The target was a polymerase nucleotidyl transferase domain-containing protein from Bacteroidota, possibly a single domain of it.

Target sequence: MRNLIIFDLDKTCLMTNDNSNTFSIIREIVSRILPNSKILLFGSRARKDYSDDSDYDFLIITRETIDIRKKRTLKSVLRKELAQLKIPADILIQSEEEIISKKEITGHILRHVLREGVAL

Starting minibinder sequence: SLSELIERMRQTFERLREAEERAEAKIASRSSSSTSEAIDQALDYANDLANTGLKVGIRAEKRGKESPALRREIEERKSAADSVIARLEKV

Co-folded model of the target and the binder:
């Protein structure tokens, strides 16, 4: 009985073939522009309750804190490259230190992202 | 037509991107950390608005048809972009 349920979930996963390619594209672009970073997917695509029109919400976690003006530039470059590939994305960039220091100020969103996030 | 709507939106957001770049260059050329909070807030909003425009464009291309709701969203984004451009040009 349990094996049949697992089998059904495996067949459902086959329906996300385009998403797997999209995650690979996101990983490649991010690792080129922000090497040594981690990527957490969050939001509807991480929860698997999305539509084809849903955004890709992801947090890029950097080792070192990045100046806010450089963050704006990096987000713009990433967004433009992803949009050229028809990937609608919302991007957060936070260092490990920034997450620790800001979780009380932005607690609900960062706690949610860290709990539901799926590593890419 | 939908393609004309998308092209006008793209042109508006290109102007917004150019205004962002000019404002960032002015701030980056300063040796002081006394950059106005209002300028930073305007740049943050401009950055988010530009991303919203990109996402609207992607959705419009995938649907392949114009709707009154889509036209209204595009016009709202263009109007917001023009307002932000004007604020950034005062930097």
């Amino acid at each position: 009985m349990r094996n049949l349920i697992i089998f059904d979930l495996d067949k459902t996963c086959l329906m996300t073939n385009d998403n797997s390619n999209t995650f690979s594209i996101i990983r490649e672009i991010v690792s080129r522009i922000l090497p040594n970073s981690k990527i957490l997917l969050f939001g509807s695509r991480a929860r698997k309750d999305y539509s084809d029109d849903s955004d890709y919400d992801f947090l890029i976690i950097t080792r070192e804190t990045i100046d806010i003006r450089k963050k704006r530039t990096l987000k713009s470059v990433l967004r433009k490259e992803l949009a050229q590939l028809k990937i609608p994305a919302d991007i957060l960039i936070q260092s490990e230190e920034e997450i620790i220091s800001k979780k009380e100020i932005t607690g609900h969103i960062l706690r949610h992202v860290l709990r539901e996030g799926v590593a890419l | 037509s939908l393609s004309e709507l998308i092209e006008r939106m793209r042109q508006t957001f290109e102007r917004l991107r150019e205004a962002e770049e000019r404002a960032e260059a002015k701030i980056a050329s300063r040796s002081s950390s006394s950059t106005s909070e209002a300028i930073d807030q305007a740049l943050d909003y401009a950055n988010d608005l530009a991303n919203t425009g990109l996402k609207v464009g992607i959705r419009a291309e995938k649907r392949g048809k114009e709707s009154p709701a889509l036209r209204r969203e595009i016009e709202e984004r263009k109007s917001a972009a023009d307002s932000v451009i004007a604020r950034l040009e005062k930097v």

Every structure and every effect on binding described here was computed, and none was measured.

The first variant, Asp48Tyr, was predicted to reduce affinity. Asp48, on the binder's second helix, had only grazed the target's Arg79, and with tyrosine there the binder could not be placed reliably. So faint a contact explained little, though an acid near that arginine may have suited it better than a bulky ring.

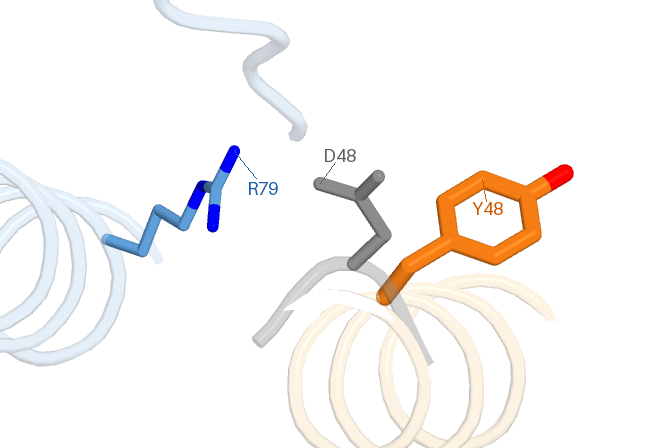
Asp48Tyr on the earlier design's pose near target Arg79, with the old side chain gray, the new one orange and target residues blue. The close-ups each come from a single predicted structure, whose polar contacts are dashed; the text counts only contacts that most of the models share.

Applied to the working design, still the starting sequence, Glu24Trp disfavored binding in the prediction. Glu24, on the binder's first helix, had rested against target Arg69 and formed a salt bridge with Arg72. Tryptophan can stack on arginine but cannot balance its charge, which may be why no dependable pose emerged.

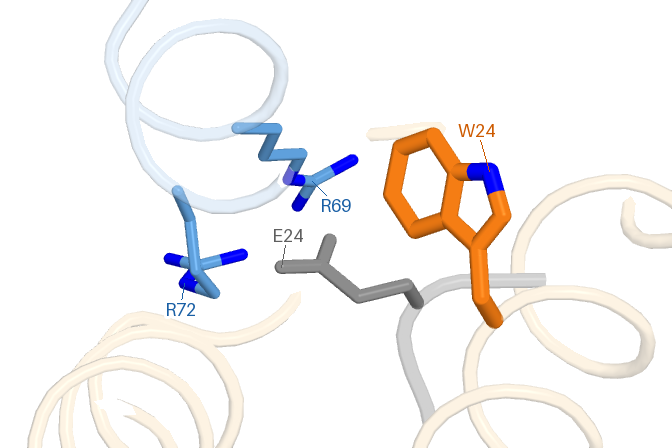
Glu24Trp beside target Arg69 and Arg72.

The Asn51Asp variant was modelled as engaging the target less strongly than the working design, and its placement was uncertain. On the second helix, Asn51 had lain against target Arg79 and hydrogen-bonded to Asp90 and the backbone of Ala89. Aspartate is almost the same shape, so the likely trouble was a negative charge next to the target's Asp90.

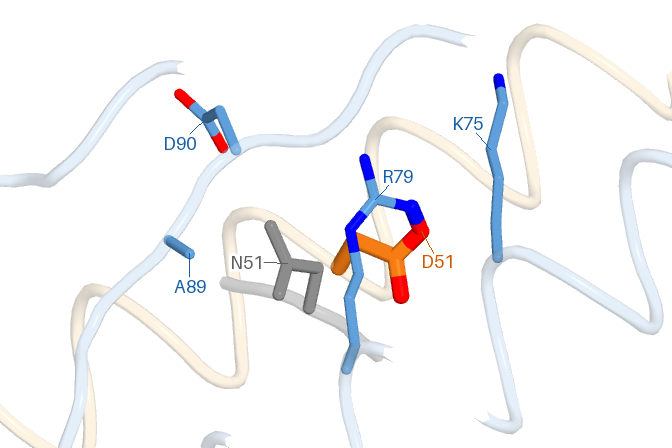
Asn51Asp with target Lys75, Arg79, Ala89 and Asp90.

According to the prediction, Glu24Tyr with Glu61Lys bound worse than the working design. Glu24 had paired with target Arg72, and Glu61, on the second helix, with target Lys86. The variant gave up both acids, risked setting lysine against lysine, and had no clear binding mode. The share of each substitution could not be separated.

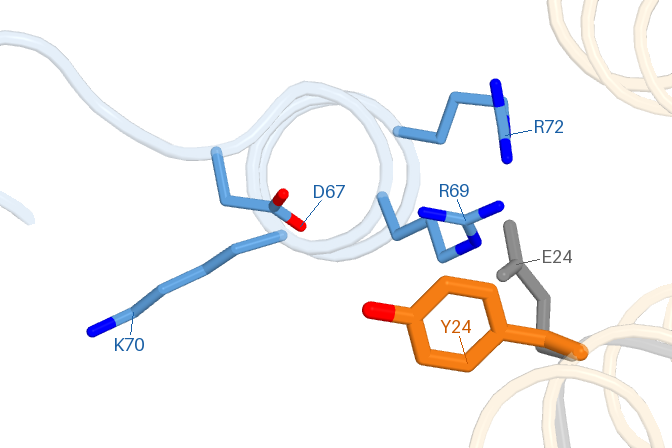
Glu24Tyr on the earlier design's pose, with target Asp67, Arg69, Lys70 and Arg72.

Lys55Arg together with Glu61Asp was a predicted setback. The binder's Lys55, on the second helix, had packed against target Asp55 and Pro88 and made salt bridges with target Asp55 and Asp90, while Glu61 had reached target Lys86. Both substitutions kept their charge, yet the pose became unreliable, suggesting that shape or reach mattered at one or both sites.

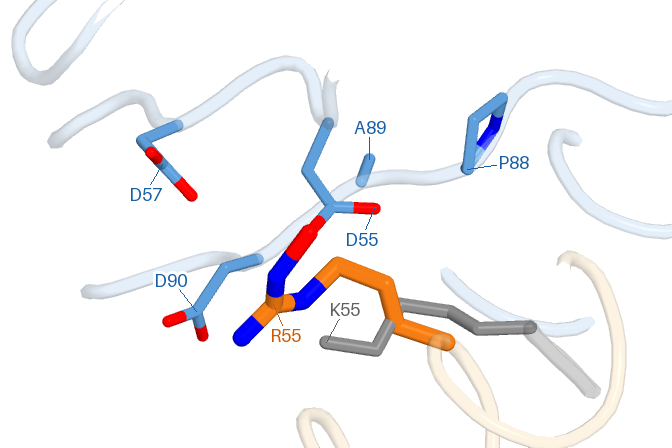
Lys55Arg with target Asp55, Asp57, Pro88, Ala89 and Asp90.

The pair Glu24Leu and Asp40Ser underperformed the working design in the calculation. Glu24 and the second helix's Asp40 had both formed salt bridges with target Arg72. Neutral side chains could offer that arginine no countercharge, a plausible reason for the lack of a convincing complex, though neither substitution could be singled out.

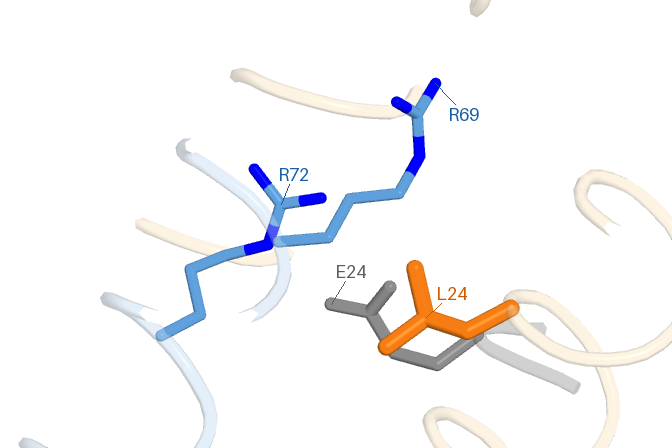
Glu24Leu on the earlier design's pose, beside target Arg69 and Arg72.

Ile58Gln was computed to be affinity-reducing. Ile58, on the second helix, had nestled against the target's Ala83, Lys86 and Pro88, where a helix gives way to a loop. The methyl group, lysine stem and proline ring there offer a largely nonpolar surface. A polar amide probably suited it poorly, and the model settled on no trustworthy pose.

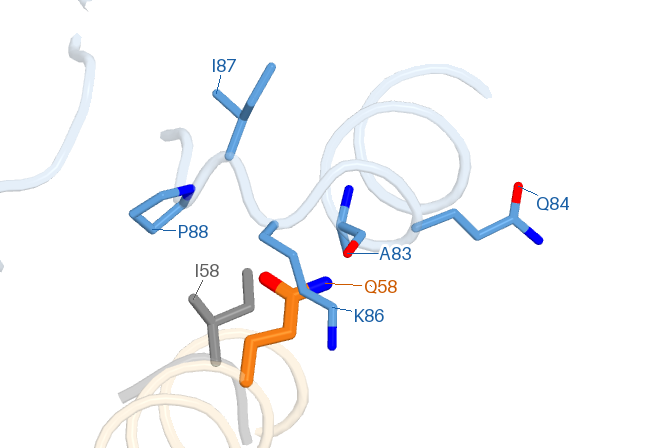
Ile58Gln on the earlier design's pose, with target Ala83, Gln84, Lys86, Ile87 and Pro88.

Introduced alone, Asp40Leu was expected to disfavor binding. It replaced a salt-bridge partner of target Arg72 with a hydrocarbon side chain of similar size, and the binder's position became doubtful. This pointed to a need for negative charge at binder position 40.

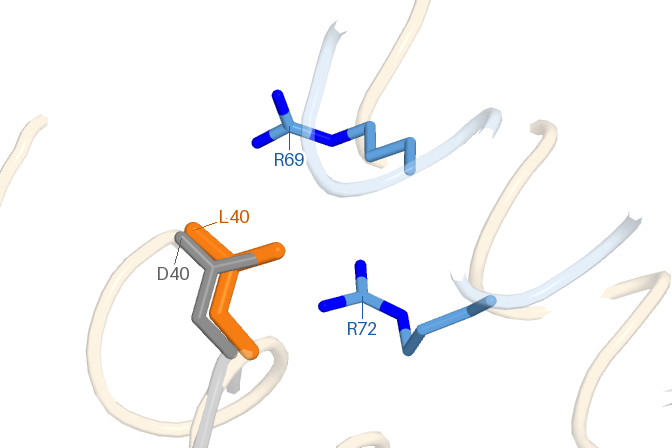
Asp40Leu on the earlier design's pose, beside target Arg69 and Arg72.

With Lys55Arg as its only substitution, the binder was predicted to engage the target less strongly than the working design. Again no secure pose appeared, so this change could do harm without Glu61Asp. Arginine's broad, flat tip may have fitted badly where lysine's compact amine had bridged target Asp55 and Asp90.

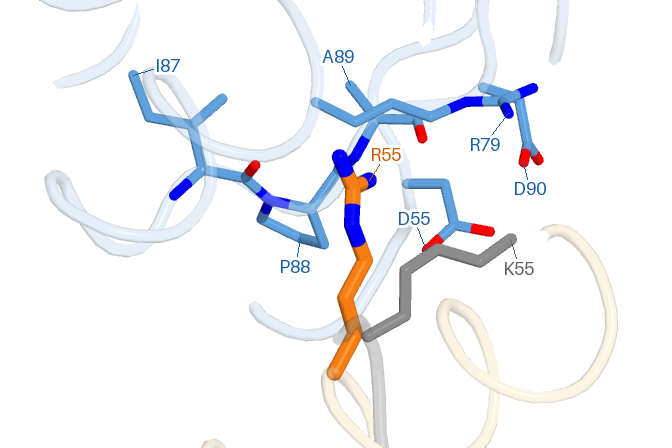
Lys55Arg on the earlier design's pose, with target Asp55, Arg79, Ile87, Pro88, Ala89 and Asp90.

The prediction had the Leu54Ile variant binding far better than the working design. On the second helix, Leu54 had touched target Arg79 and Ala83, whereas isoleucine touched only Ala83, and the pose shifted. The binder's Asp40 gained a backbone hydrogen bond to target Arg72, and its Arg59 packed against target Asp53 and hydrogen-bonded to that residue's backbone. Meanwhile, binder Glu24 lost target Arg69 and Arg72, and binder Lys55 left Pro88.

Isoleucine branches closer to the backbone than leucine does, and the benefit seemed to come from reseating the helix, since the residue itself touched less. This variant became the working design.

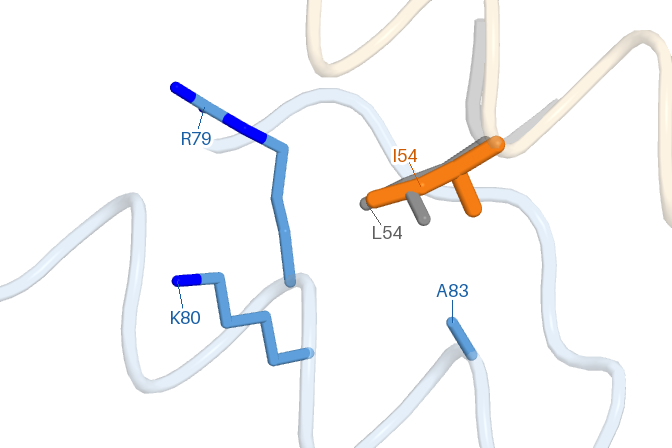
Leu54Ile with target Arg79, Lys80 and Ala83.

Asp40Glu was a predicted improvement and was carried forward. In the shifted pose, Asp40 had made salt bridges with target Arg69 and Arg72 and a backbone hydrogen bond to Arg72. Glutamate made the same set, so the contacts did not explain the gain. Its longer reach or greater preference for helices may have helped.

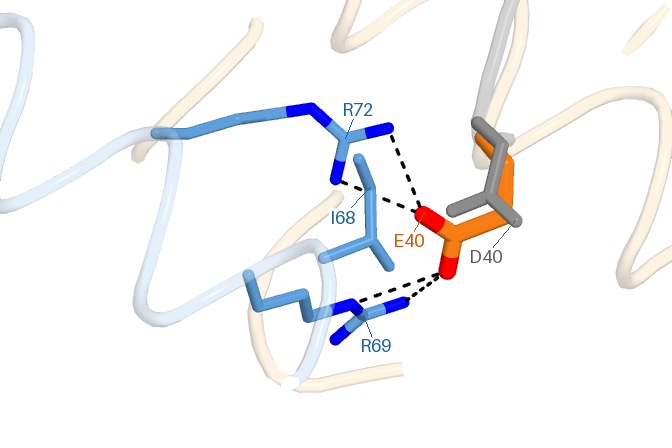
Asp40Glu with target Ile68, Arg69 and Arg72.

Lys55Glu combined with Glu89His fell far short of the working design in the prediction and yielded no credible pose. The binder's Lys55 had paired with target Asp55 and Asp90, and Glu89, on the third helix, had made a backbone hydrogen bond to target Arg69. Placing an acid between two target acids was the more obvious suspect, but neither substitution was tried alone.

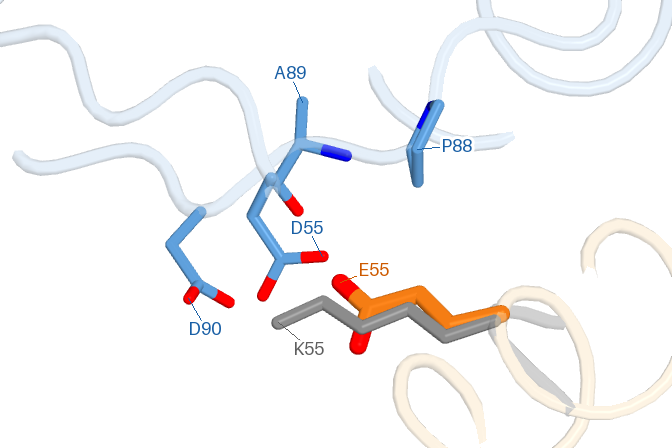
Lys55Glu on the earlier design's pose, with target Asp55, Pro88, Ala89 and Asp90.

Ala50Glu with Arg59Lys, both on the second helix, was predicted to enhance affinity greatly. Ala50 had made no lasting contact, but glutamate hydrogen-bonded to target Ser76, lay against Arg79 and formed salt bridges with Arg79 and Lys80. Lys59 kept the hydrogen bond to the backbone of target Asp53, traded packing on that residue for packing on Pro88, and added a salt bridge with target Asp55. The binder's Asn47 also gained hydrogen bonds to target Arg79 and the backbone of Arg72, and its Ile54 now met Arg79.

Each new side chain found an opposite charge, so either or both could have produced the gain. Both entered the working design.

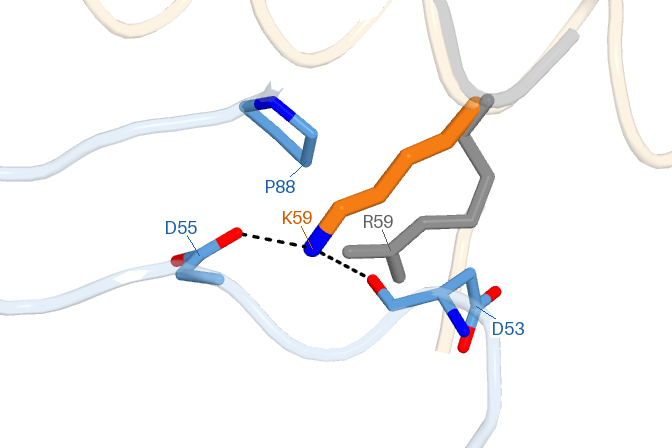
Arg59Lys with target Asp53, Asp55 and Pro88.

Applied to this working design, Asn51Ser was roughly binding-neutral in the model and was not adopted. Serine still touched target Arg79 but lacked asparagine's hydrogen bonds to Arg79 and Asp90, and the binder's Glu50 stopped packing on Arg79. Those bonds were apparently dispensable here, consistent with the earlier aspartate having suffered from its charge.

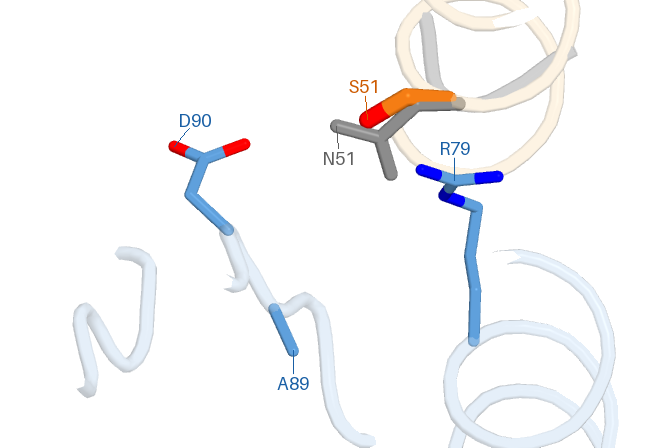
Asn51Ser with target Arg79, Ala89 and Asp90.

The variant carrying Gly53Ser and Gly57Ala was computed to engage the target about as strongly as the working design. Neither position, both on the second helix, made persistent contact with the target before or after. Replacing glycine often steadies a helix, but no benefit showed, and the glycines stayed.

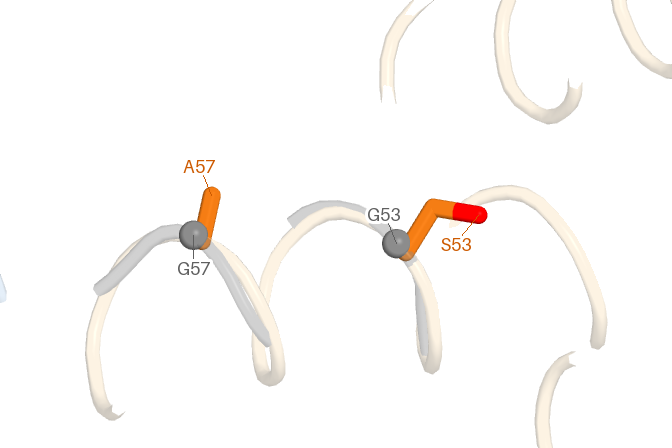
Gly53Ser and Gly57Ala, with no target residue near enough to be drawn.

According to the prediction, Ile54Tyr bound worse than the working design, so isoleucine remained. Ile54 had packed on target Arg79, while tyrosine spread across Arg79, Lys80 and Ala83. At the same time, the binder's Glu50 lost its packing on Arg79 and its salt bridge with Lys80. The ring probably crowded this neighbor, gaining surface at the cost of a charge pair.

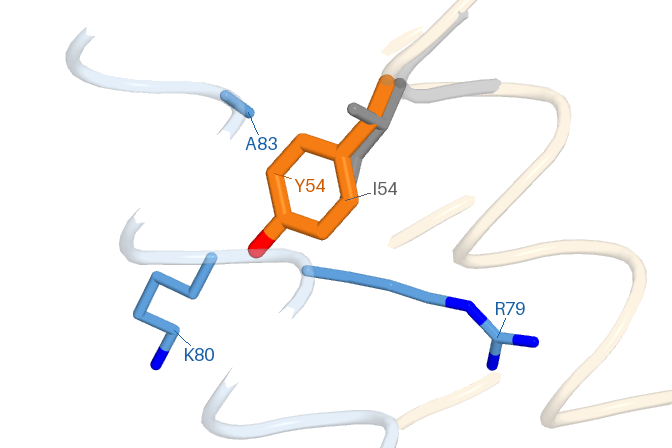
Ile54Tyr with target Arg79, Lys80 and Ala83.

Glu40Leu with Leu43Phe was a large predicted setback, leaving no well-defined complex. Glu40 had held target Arg69 and Arg72 through salt bridges, and Leu43, a helical turn away, had packed on Arg72. Losing the acid echoed the Asp40Leu result, but the bulkier phenylalanine could also have contributed.

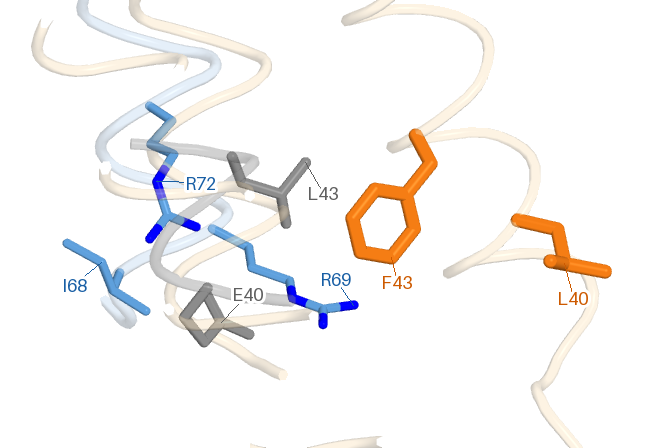
Glu40Leu and Leu43Phe on the earlier design's pose, with target Ile68, Arg69 and Arg72.

The best design overall carried Asp40Glu, Ala50Glu, Leu54Ile and Arg59Lys. It was predicted to bind far better than the starting design, with a confidently modelled interface.

Final sequence: SLSELIERMRQTFERLREAEERAEAKIASRSSSSTSEAIEQALDYANDLENTGIKVGIKAEKRGKESPALRREIEERKSAADSVIARLEKV

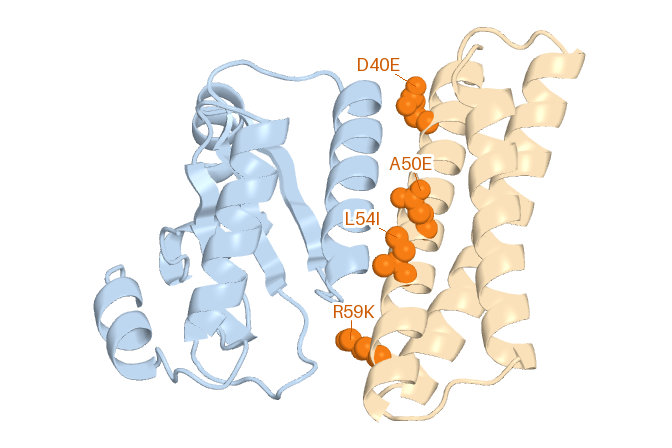
The final complex, with the target pale blue, the binder pale orange and the side chains that differ from the start as orange spheres.

Taken together, the predictions favored a binder whose second helix matched the target's charges along its length. Against the basic target helix, they favored acids: glutamate at binder position 40 for Arg69 and Arg72, and glutamate at 50 for Arg79 and Lys80. The binder's Leu43, Asp44 and Asn47 also surrounded Arg72, and its Glu61 paired with Lys86, though none of these was varied alone. Against the target's acidic Asp53, Asp55 and Asp90, the favored design presented Lys55, Lys59 and Arg63, with Lys59 and Glu50 supported only as a pair.

Between the charged patches, the predictions favored isoleucine at binder position 54, against target Arg79, and at 58, against Ala83, Lys86 and Pro88. A small neutral polar residue, asparagine or serine, served at 51. They argued against removing the acid at 40, putting an acid at 51, replacing the lysine at 55 even with arginine, or placing tyrosine at 48 or 54 or glutamine at 58. Every variant that introduced tryptophan, tyrosine or phenylalanine was predicted to bind worse, suggesting that matched charge and a close fit counted for more on this surface than added bulk.